Side-chain requirements of a minibinder against a putative restriction endonuclease domain

The target is a putative restriction endonuclease domain-containing protein from Rhodospirillales, and the sequence used may represent just one domain of it. The site centres on a helical stretch of the target, bordered by a loop and by strands, where nonpolar and charged side chains lie close together. All structures and binding effects described here are computed, and none has been measured.

The target sequence is: MRTARRRHLLDIDTFIAWEDQQPEKHQLVGGEVYAMVGGALAHAAIALNMAVALRNRLRRPCQVFVSDVKVRVDAASSVYYPDVVVSCAGQDMRGTVLRDPVLVVEVLSPGTAAFDRMKKRADYATLPSVRYVLLVETEERLVELDRREGGDWLRETVTGEGRLDFPELGVSLDLDEIYGG

The starting design, a 93-residue minibinder, is: GDDDDEDIEEFKEIMKEILEEMEKLIKLFKESGNYNSAVALKLFKIDVKLYKDELVKEDDPDDEEKKEFIEFVRDYVEEFKEAYKKFEEKKKQ

A model of the two together, with the target as the first chain:
């Protein structure tokens, strides 16, 4: 049983120091280290479309970052690399960890386990700066946007054709822009 | 058949108990001042309810998938319990 057996869990600071020196990318999930693998062309294209659309519309001080920037989640002993992430805070541009993400986007590969996305979504939601968590499907035109409203989260599912609004960022995106159609 | 119906009812009862446990934990986080964890667990609970409902609706539900889901949810609830313990320990410091 998991709780009766203490796993050797790695703290976030030790993980980051170690990972920054590795030739391959790793993430930390619940204190456990996982090597990461590359994705399909569709995944990369959707992430790029998102990033370009956001880059063209965001106003200072908000910036968009793509893959390879770390987001630490202290409450969950996790470190992730969101496919696209927006922050409006000052950053140490020589560092590898993004401060105060506002919008976190995960582009889902085919076969991504539902449990993995449920965990990531909840983990990101523990961060006080996060206002939006967006999950983008690759095999159909389907996105799920969770937005923070007061003391709760609201979910909007947009399919086919439709529009996403990010009022705290002053940005709106059409699904056509995300999927390249 | 009848075995499938009993398995689904057992699954529903287990999930009901887990959801009630999550409610209690949300309250604990709020009382301790850890509002971000409380709200995050609320979001997770939304996902758990939705996925449970999908598993219940399936015409030929996979018993292994239900077992894996129960284990996953229990494991994640334990992560929140650990987070609660750590938060309470820091308040003592």
């Amino acid at each position: 049983m998991r709780t009766a057996r203490r796993r050797h869990l790695l703290d976030i600071d030790t993980f980051i120091a170690w990972e920054d020196q590795q030739p391959e990318k790793h993430q930390l999930v619940g204190g456990e280290v996982y090597a990461m693998v590359g994705g399909a062309l569709a995944h990369a294209a959707i992430a790029l479309n998102m990033a370009v659309a956001l880059r063209n519309r965001l106003r200072r001080p908000c910036q968009v970052f793509v893959s390879d920037v770390k987001v630490r989640v202290d409450a969950a002993s996790s470190v992730y690399y969101p496919d696209v992430v927006v922050s409006c805070a000052g950053q140490d541009m020589r560092g590898t960890v993004l401060r105060d993400p506002v919008l976190v986007v995960e582009v889902l590969s085919p076969g991504t386990a539902a449990f993995d996305r449920m965990k990531k979504r909840a983990d990101y939601a523990t961060l006080p700066s996060v206002r939006y968590v967006l999950l983008v499907e690759t095999e159909e035109r389907l996105v799920e946007l969770d937005r923070r409203e007061g003391g709760d989260w609201l979910r909007e599912t947009v399919t086919g054709e439709g529009r996403l609004d990010f009022p705290e960022l002053g940005v709106s995106l059409d699904l056509d822009e995300i999927y390249g159609g | 058949g009848d075995d499938d119906d009993e398995d689904i009812e057992e699954f529903k009862e287990i999930m009901k108990e887990i959801l009630e446990e999550m409610e209690k934990l949300i309250k604990l986080f709020k009382e301790s001042g850890n509002y971000n964890s409380a709200v995050a667990l609320k979001l997770f609970k939304i996902d758990v309810k939705l996925y449970k409902d999908e598993l219940v609706k399936e015409d030929d539900p996979d018993d292994e998938e239900k077992k894996e889901f129960i284990e996953f949810v229990r494991d994640y609830v334990e992560e929140f319990k650990e987070a609660y313990k750590k938060f309470e320990e820091k308040k003592k410091q």

The binder meets the target with its second and third helices. The second runs from target Pro128 and Trp153, past Arg121 and Met118, to Phe115, while the third lies along target Phe115, Lys119, Asp123 and Thr126. Each design is made from, and compared with, the best one so far, termed the reference.

When D47W and Y51F are introduced, the predicted complex is much weaker. Binder Asp47 forms salt bridges with target Arg121 and Arg155, which tryptophan exchanges for broader packing that reaches Ala122, Ala125 and Trp153. Binder Phe51 lies against target Arg155, whereas the tyrosine lay on Ala114 and Phe115. The pose shifts, and binder Asn36 loses its contacts. Leaving two arginines without their acidic partner is plausibly costly, although the substitutions are not tested separately.

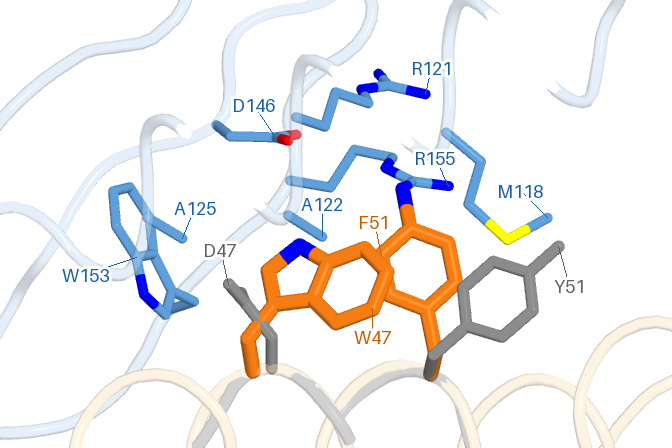
D47W and Y51F near target Arg121, Trp153 and Arg155, with the old binder laid onto the new pose, old side chains gray, new ones orange and target residues blue. Dashes in these pictures mark polar contacts in a single prediction; the text counts only contacts that most of the models share.

Provided N36Q and F72Y are present, the binder's hold is expected to loosen greatly. In the reference, binder Asn36 touches target Pro128 and hydrogen-bonds to Arg148, while binder Phe72 rests on target Phe115, Met118 and Lys119. The design yields no reliable pose, so neither the longer amide nor the added hydroxyl can be singled out.

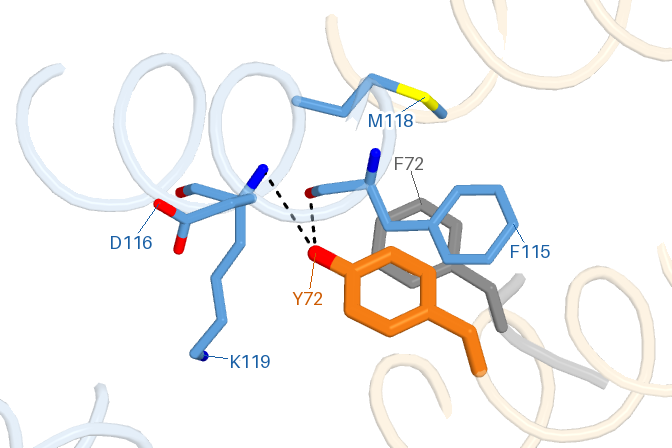
F72Y beside target Phe115, Asp116, Met118 and Lys119.

The N36I design has a higher predicted affinity than the reference, and replaces it. Isoleucine gives up the hydrogen bond to target Arg148 but keeps Pro128 and adds Thr126, while binder Lys42 gains packing against target Asp152. A branched nonpolar side chain appears to suit this edge of the site better than an amide, perhaps because an exposed hydrogen bond competes with water.

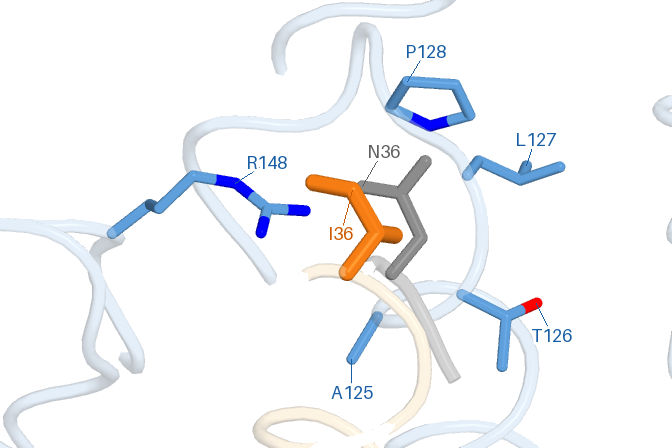
N36I with target Thr126, Pro128 and Arg148.

With F72R, the modelled complex is about as tight as before, and the reference stands. Arginine retains the phenylalanine's contact with target Phe115, leaves Met118 and Lys119, and forms a salt bridge with Asp116. Binder Phe44 and Val73 gain contact with target Phe115 as binder Tyr51 loses it. These gains and losses seem to cancel.

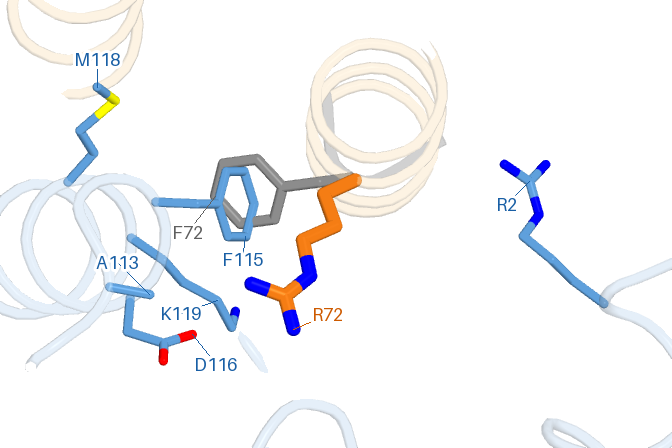
F72R with target Phe115, Asp116, Met118 and Lys119.

Once A40L is present, the predicted hold loosens sharply. Binder Ala40 sits against target Ala125 and Thr126, and with leucine the binder cannot be placed with confidence. The likely reason is that the helices approach too closely here to admit more than a very small side chain.

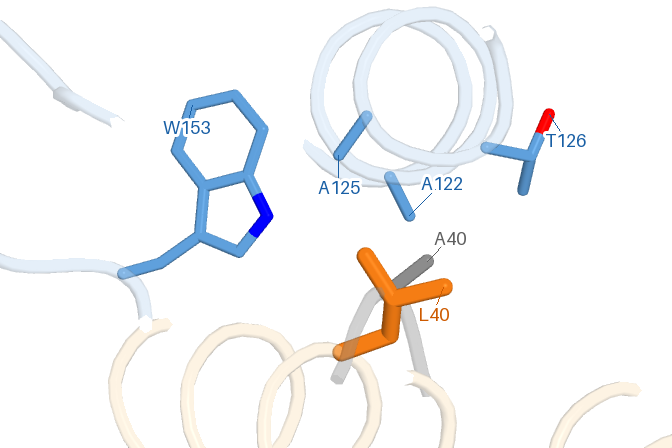
A40L facing target Ala122, Ala125 and Thr126.

For E79A, computed affinity is similar to that of the reference, which is retained. Binder Glu79 pairs with target Lys119 but also lies near the like-charged Asp123. Alanine makes no lasting contact, and binder Tyr76 stops packing against target Asp123. Removing an attraction and a repulsion together may leave little net change.

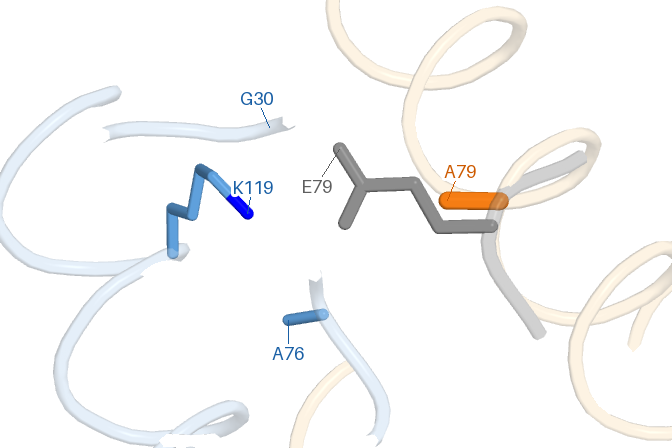
E79A near target Ala76 and Lys119.

When D47E is introduced, the complex is predicted to be far weaker. Glutamate preserves the salt bridges to target Arg121 and Arg155 and the contact with Met118, but no longer packs against Arg121. Binder Lys42 also loses its packing on target Asp152, and binder Leu43 its packing on target Trp153. Charge alone is evidently insufficient, and the extra methylene may disturb the seating of the helix.

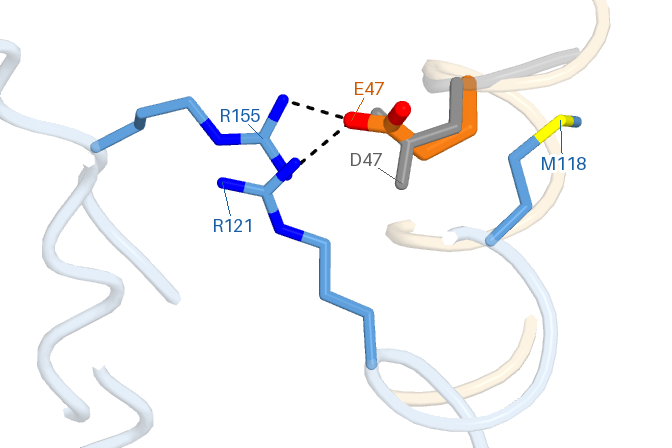
D47E with target Met118, Arg121 and Arg155.

Provided E71M is present, the modelled hold stays much the same, and the substitution is not kept. Neither glutamate nor methionine at this binder position engages the target consistently. A new contact between binder Ala83 and target Ala75 brings no evident benefit.

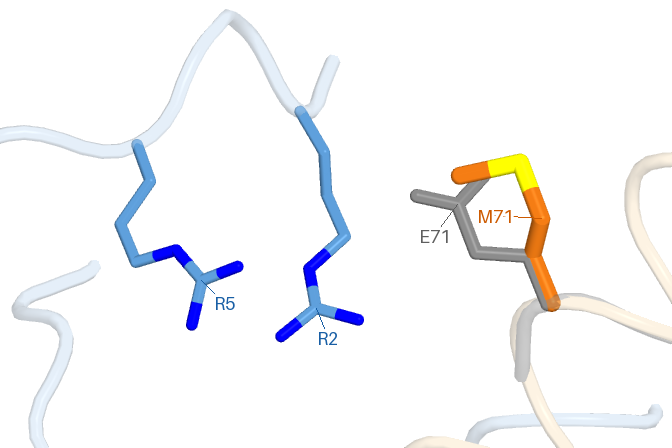
E71M with target Arg2 and Arg5.

The design combining I36L and D47E has a much lower predicted affinity. Binder Leu36 keeps target Pro128 but loses Thr126, which binder Phe80 also leaves. Binder Glu47 again keeps its salt bridges while the packing on target Arg121, Asp152 and Trp153 is reduced. Since D47E is very damaging alone, the cost of leucine cannot be judged.

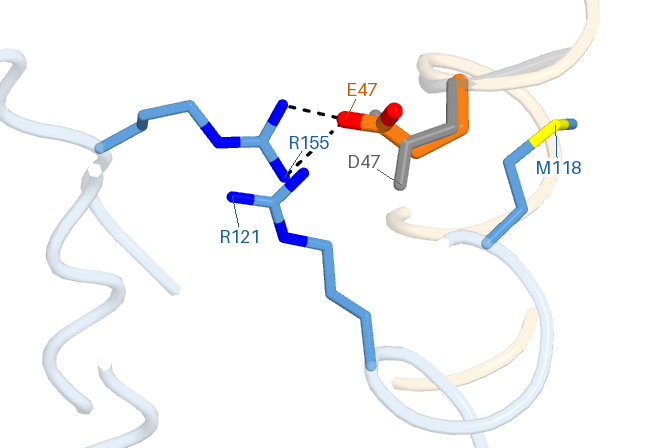
D47E, from the design also carrying I36L, with target Met118, Arg121 and Arg155.

When Y35D and E79Q are introduced, the predicted complex is tighter, and this design becomes the reference. Binder position 35 makes no persistent contact as either residue. Binder Gln79 trades the salt bridge for hydrogen bonds to both target Lys119 and Asp123, and packs against target Ala76. A neutral amide can donate and accept hydrogen bonds, so it may relieve the repulsion while keeping the polar contact that alanine lacked. A contribution from Y35D cannot be excluded.

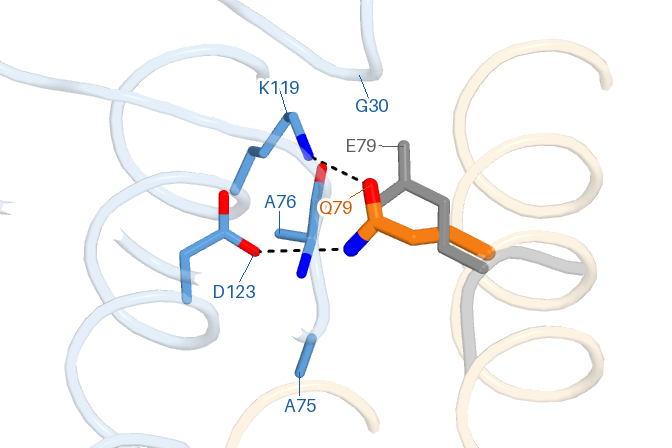
E79Q with target Ala76, Lys119 and Asp123.

With Y51N and Q79F in place, the hold is expected to loosen considerably. Binder Tyr51 covers target Ala114, Phe115 and Met118 in the reference, whereas asparagine reaches only Met118. Binder Phe79 touches target Gly30 and Ala76 but cannot make the glutamine's hydrogen bonds. Either the lost nonpolar cover or the lost polar pairing could be responsible.

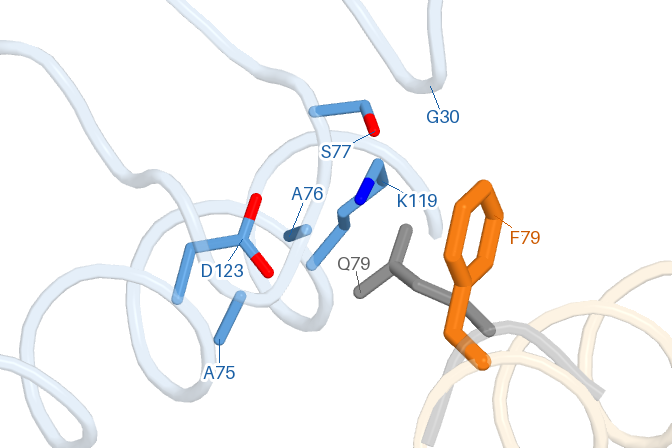
Q79F, from the design also carrying Y51N, with target Gly30, Ala76, Lys119 and Asp123.

The K92A design matches the reference in predicted affinity and is set aside. This position lies at the binder's C-terminal end, where neither lysine nor alanine has a stable contact with the target.

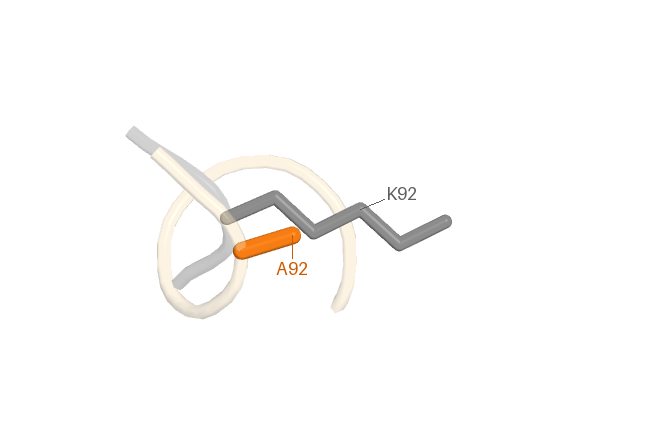
K92A, with no target residue close enough to be drawn.

When L43Y and E68D are introduced, the computed complex is weaker. Binder Tyr43 keeps the leucine's contacts with target Arg121 and Trp153, adds Arg155, and both packs against and hydrogen-bonds to Asp146. Binder Asp68 rests on target Phe115, which the glutamate only grazed. These added contacts do not explain the decline, although a crowded tyrosine or an acid pressed against an aromatic ring might contribute.

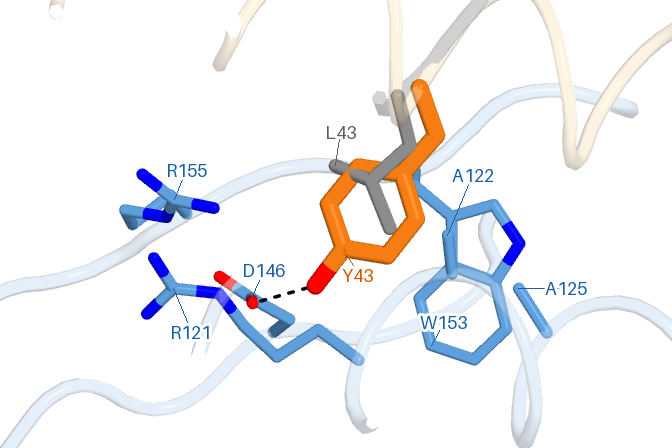
L43Y with target Arg121, Asp146, Trp153 and Arg155.

Provided A40Q and E82K are present, the predicted hold loosens greatly. No dependable pose emerges. Binder Glu82 has no regular target contact in the reference, whereas binder Ala40 fits against target Ala125 and Thr126. The resemblance to A40L suggests that bulk at position 40 is again the problem, though the charge reversal is not tested alone.

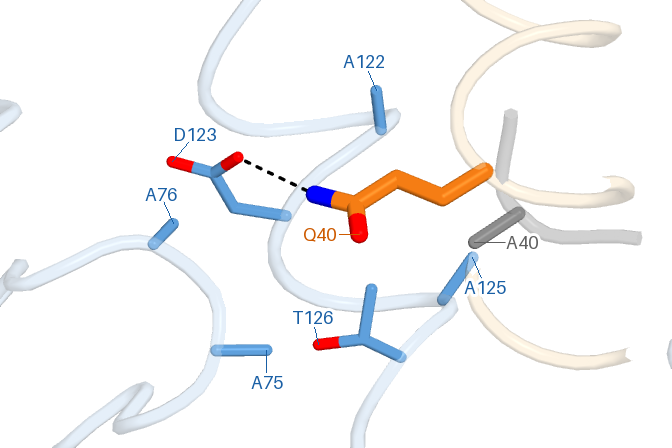
A40Q facing target Ala122, Ala125 and Thr126.

For K86M, modelled affinity is essentially unchanged, and the reference remains. Binder Lys86 only brushes target Ser77, and methionine makes no sustained contact, so little appears to be at stake here.

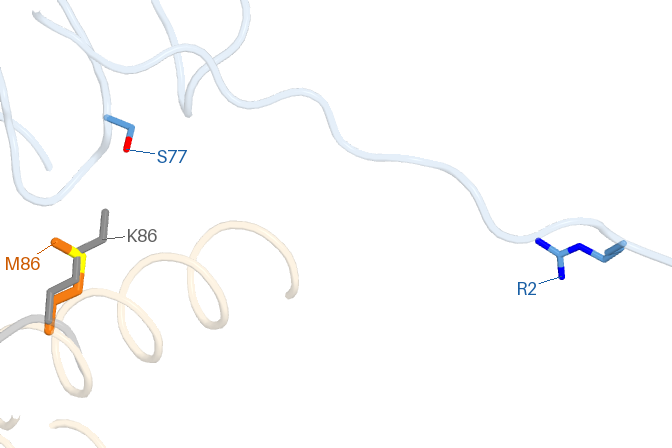
K86M near target Arg2 and Ser77.

When Y51N is introduced alone, the predicted complex is much weaker. The binder no longer adopts a credible pose. The small polar amide presumably cannot replace an aromatic ring spread over target Ala114, Phe115 and Met118. This substitution could therefore account for the earlier loss with Q79F, leaving the effect of that phenylalanine unresolved.

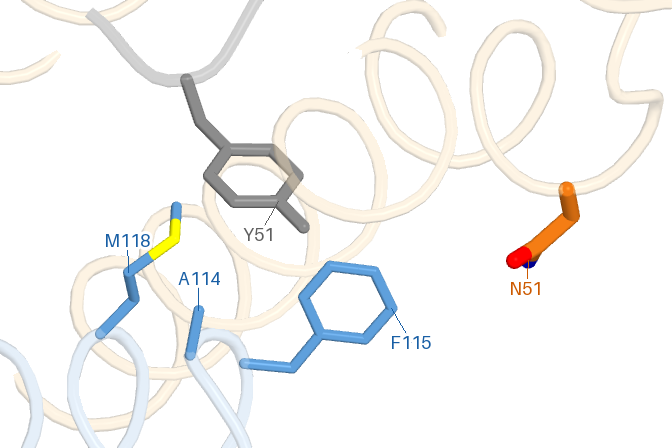
Y51N, laid onto the earlier design's pose, with target Ala114, Phe115 and Met118.

With L43V and F69I present, the hold is expected to loosen markedly. Binder Val43 keeps target Arg121 and Trp153 and adds Ala122 and Ala125, while binder Ile69 keeps target Phe115 but loses Met118. The pose shifts, taking binder Ala40 off target Ala125 and Thr126, and binder Val39 from target Trp153 to Ala125. The smaller side chains may let the helices settle differently, but their effects cannot be separated.

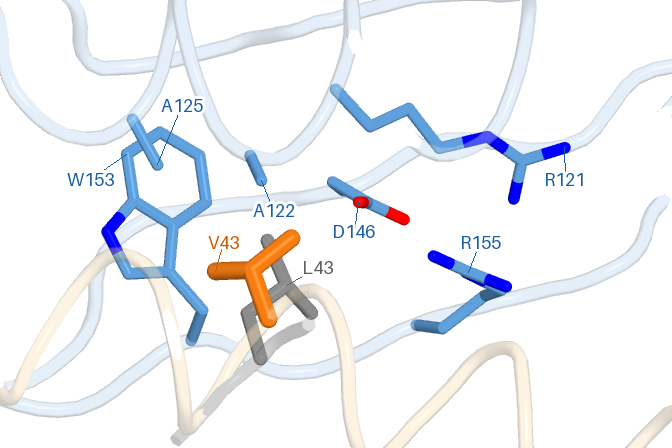
L43V with target Arg121, Ala122, Ala125 and Trp153.

The design carrying V39G and Y76M has a higher predicted affinity and becomes the reference. Binder Val39 packs against target Trp153, whereas glycine only skims it and Gly151. Binder Met76 keeps target Lys119 but gives up the tyrosine's packing on Ala122 and Asp123 and its hydrogen bonds to Asp123. The contacts do not explain the gain. Reduced bulk may ease the fit, but neither substitution can be credited alone.

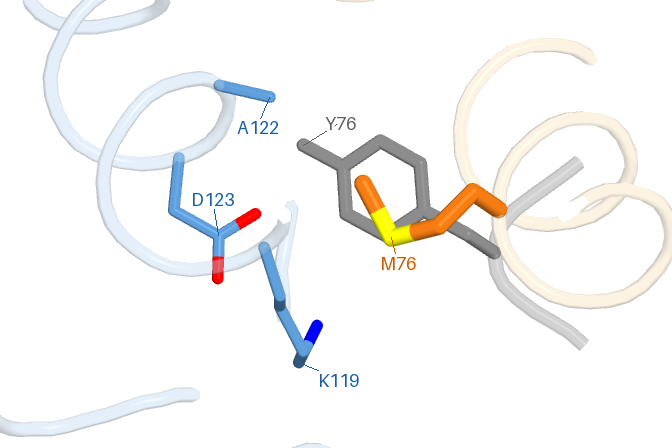
Y76M with target Lys119, Ala122 and Asp123.

The best design overall thus carries Y35D, N36I, V39G, Y76M and E79Q. It is predicted to bind far better than the starting design, with a confidently modelled interface.

Its sequence is: GDDDDEDIEEFKEIMKEILEEMEKLIKLFKESGNDISAGALKLFKIDVKLYKDELVKEDDPDDEEKKEFIEFVRDMVEQFKEAYKKFEEKKKQ

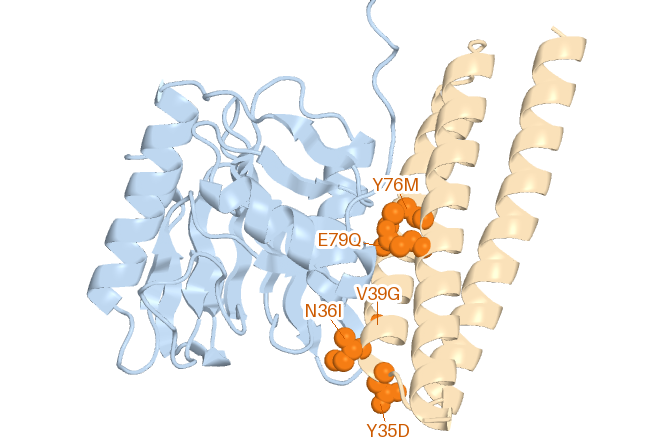
The final complex, with the target pale blue, the binder pale orange and side chains that differ from the start as orange spheres.

The predictions favor a binder whose second helix fits closely against this target. They call for a short acid, Asp47, to meet target Arg121 and Arg155, and a very small residue, Ala40, against target Ala125 and Thr126. Aromatic Tyr51 of the binder covers target Ala114 and Phe115, and nonpolar Ile36 suits target Thr126 and Pro128. Binder Leu43 against target Arg121 and Trp153, and binder Phe69 against target Phe115 and Met118, are best retained, though they were changed only in paired substitutions. Binder Phe44 and Phe72 complete the cover of target Met118, with arginine tolerated at position 72. On similarly paired evidence, the predictions favor a neutral amide at binder position 79 between target Lys119 and Asp123, and glycine at 39 together with methionine at 76.

They disfavor enlarging binder position 40, lengthening the acid at 47 and placing a small polar residue at 51. The substitutions tried at binder positions 71, 86 and 92 offer no predicted gain, and additional contacts are no assurance of a tighter modelled complex.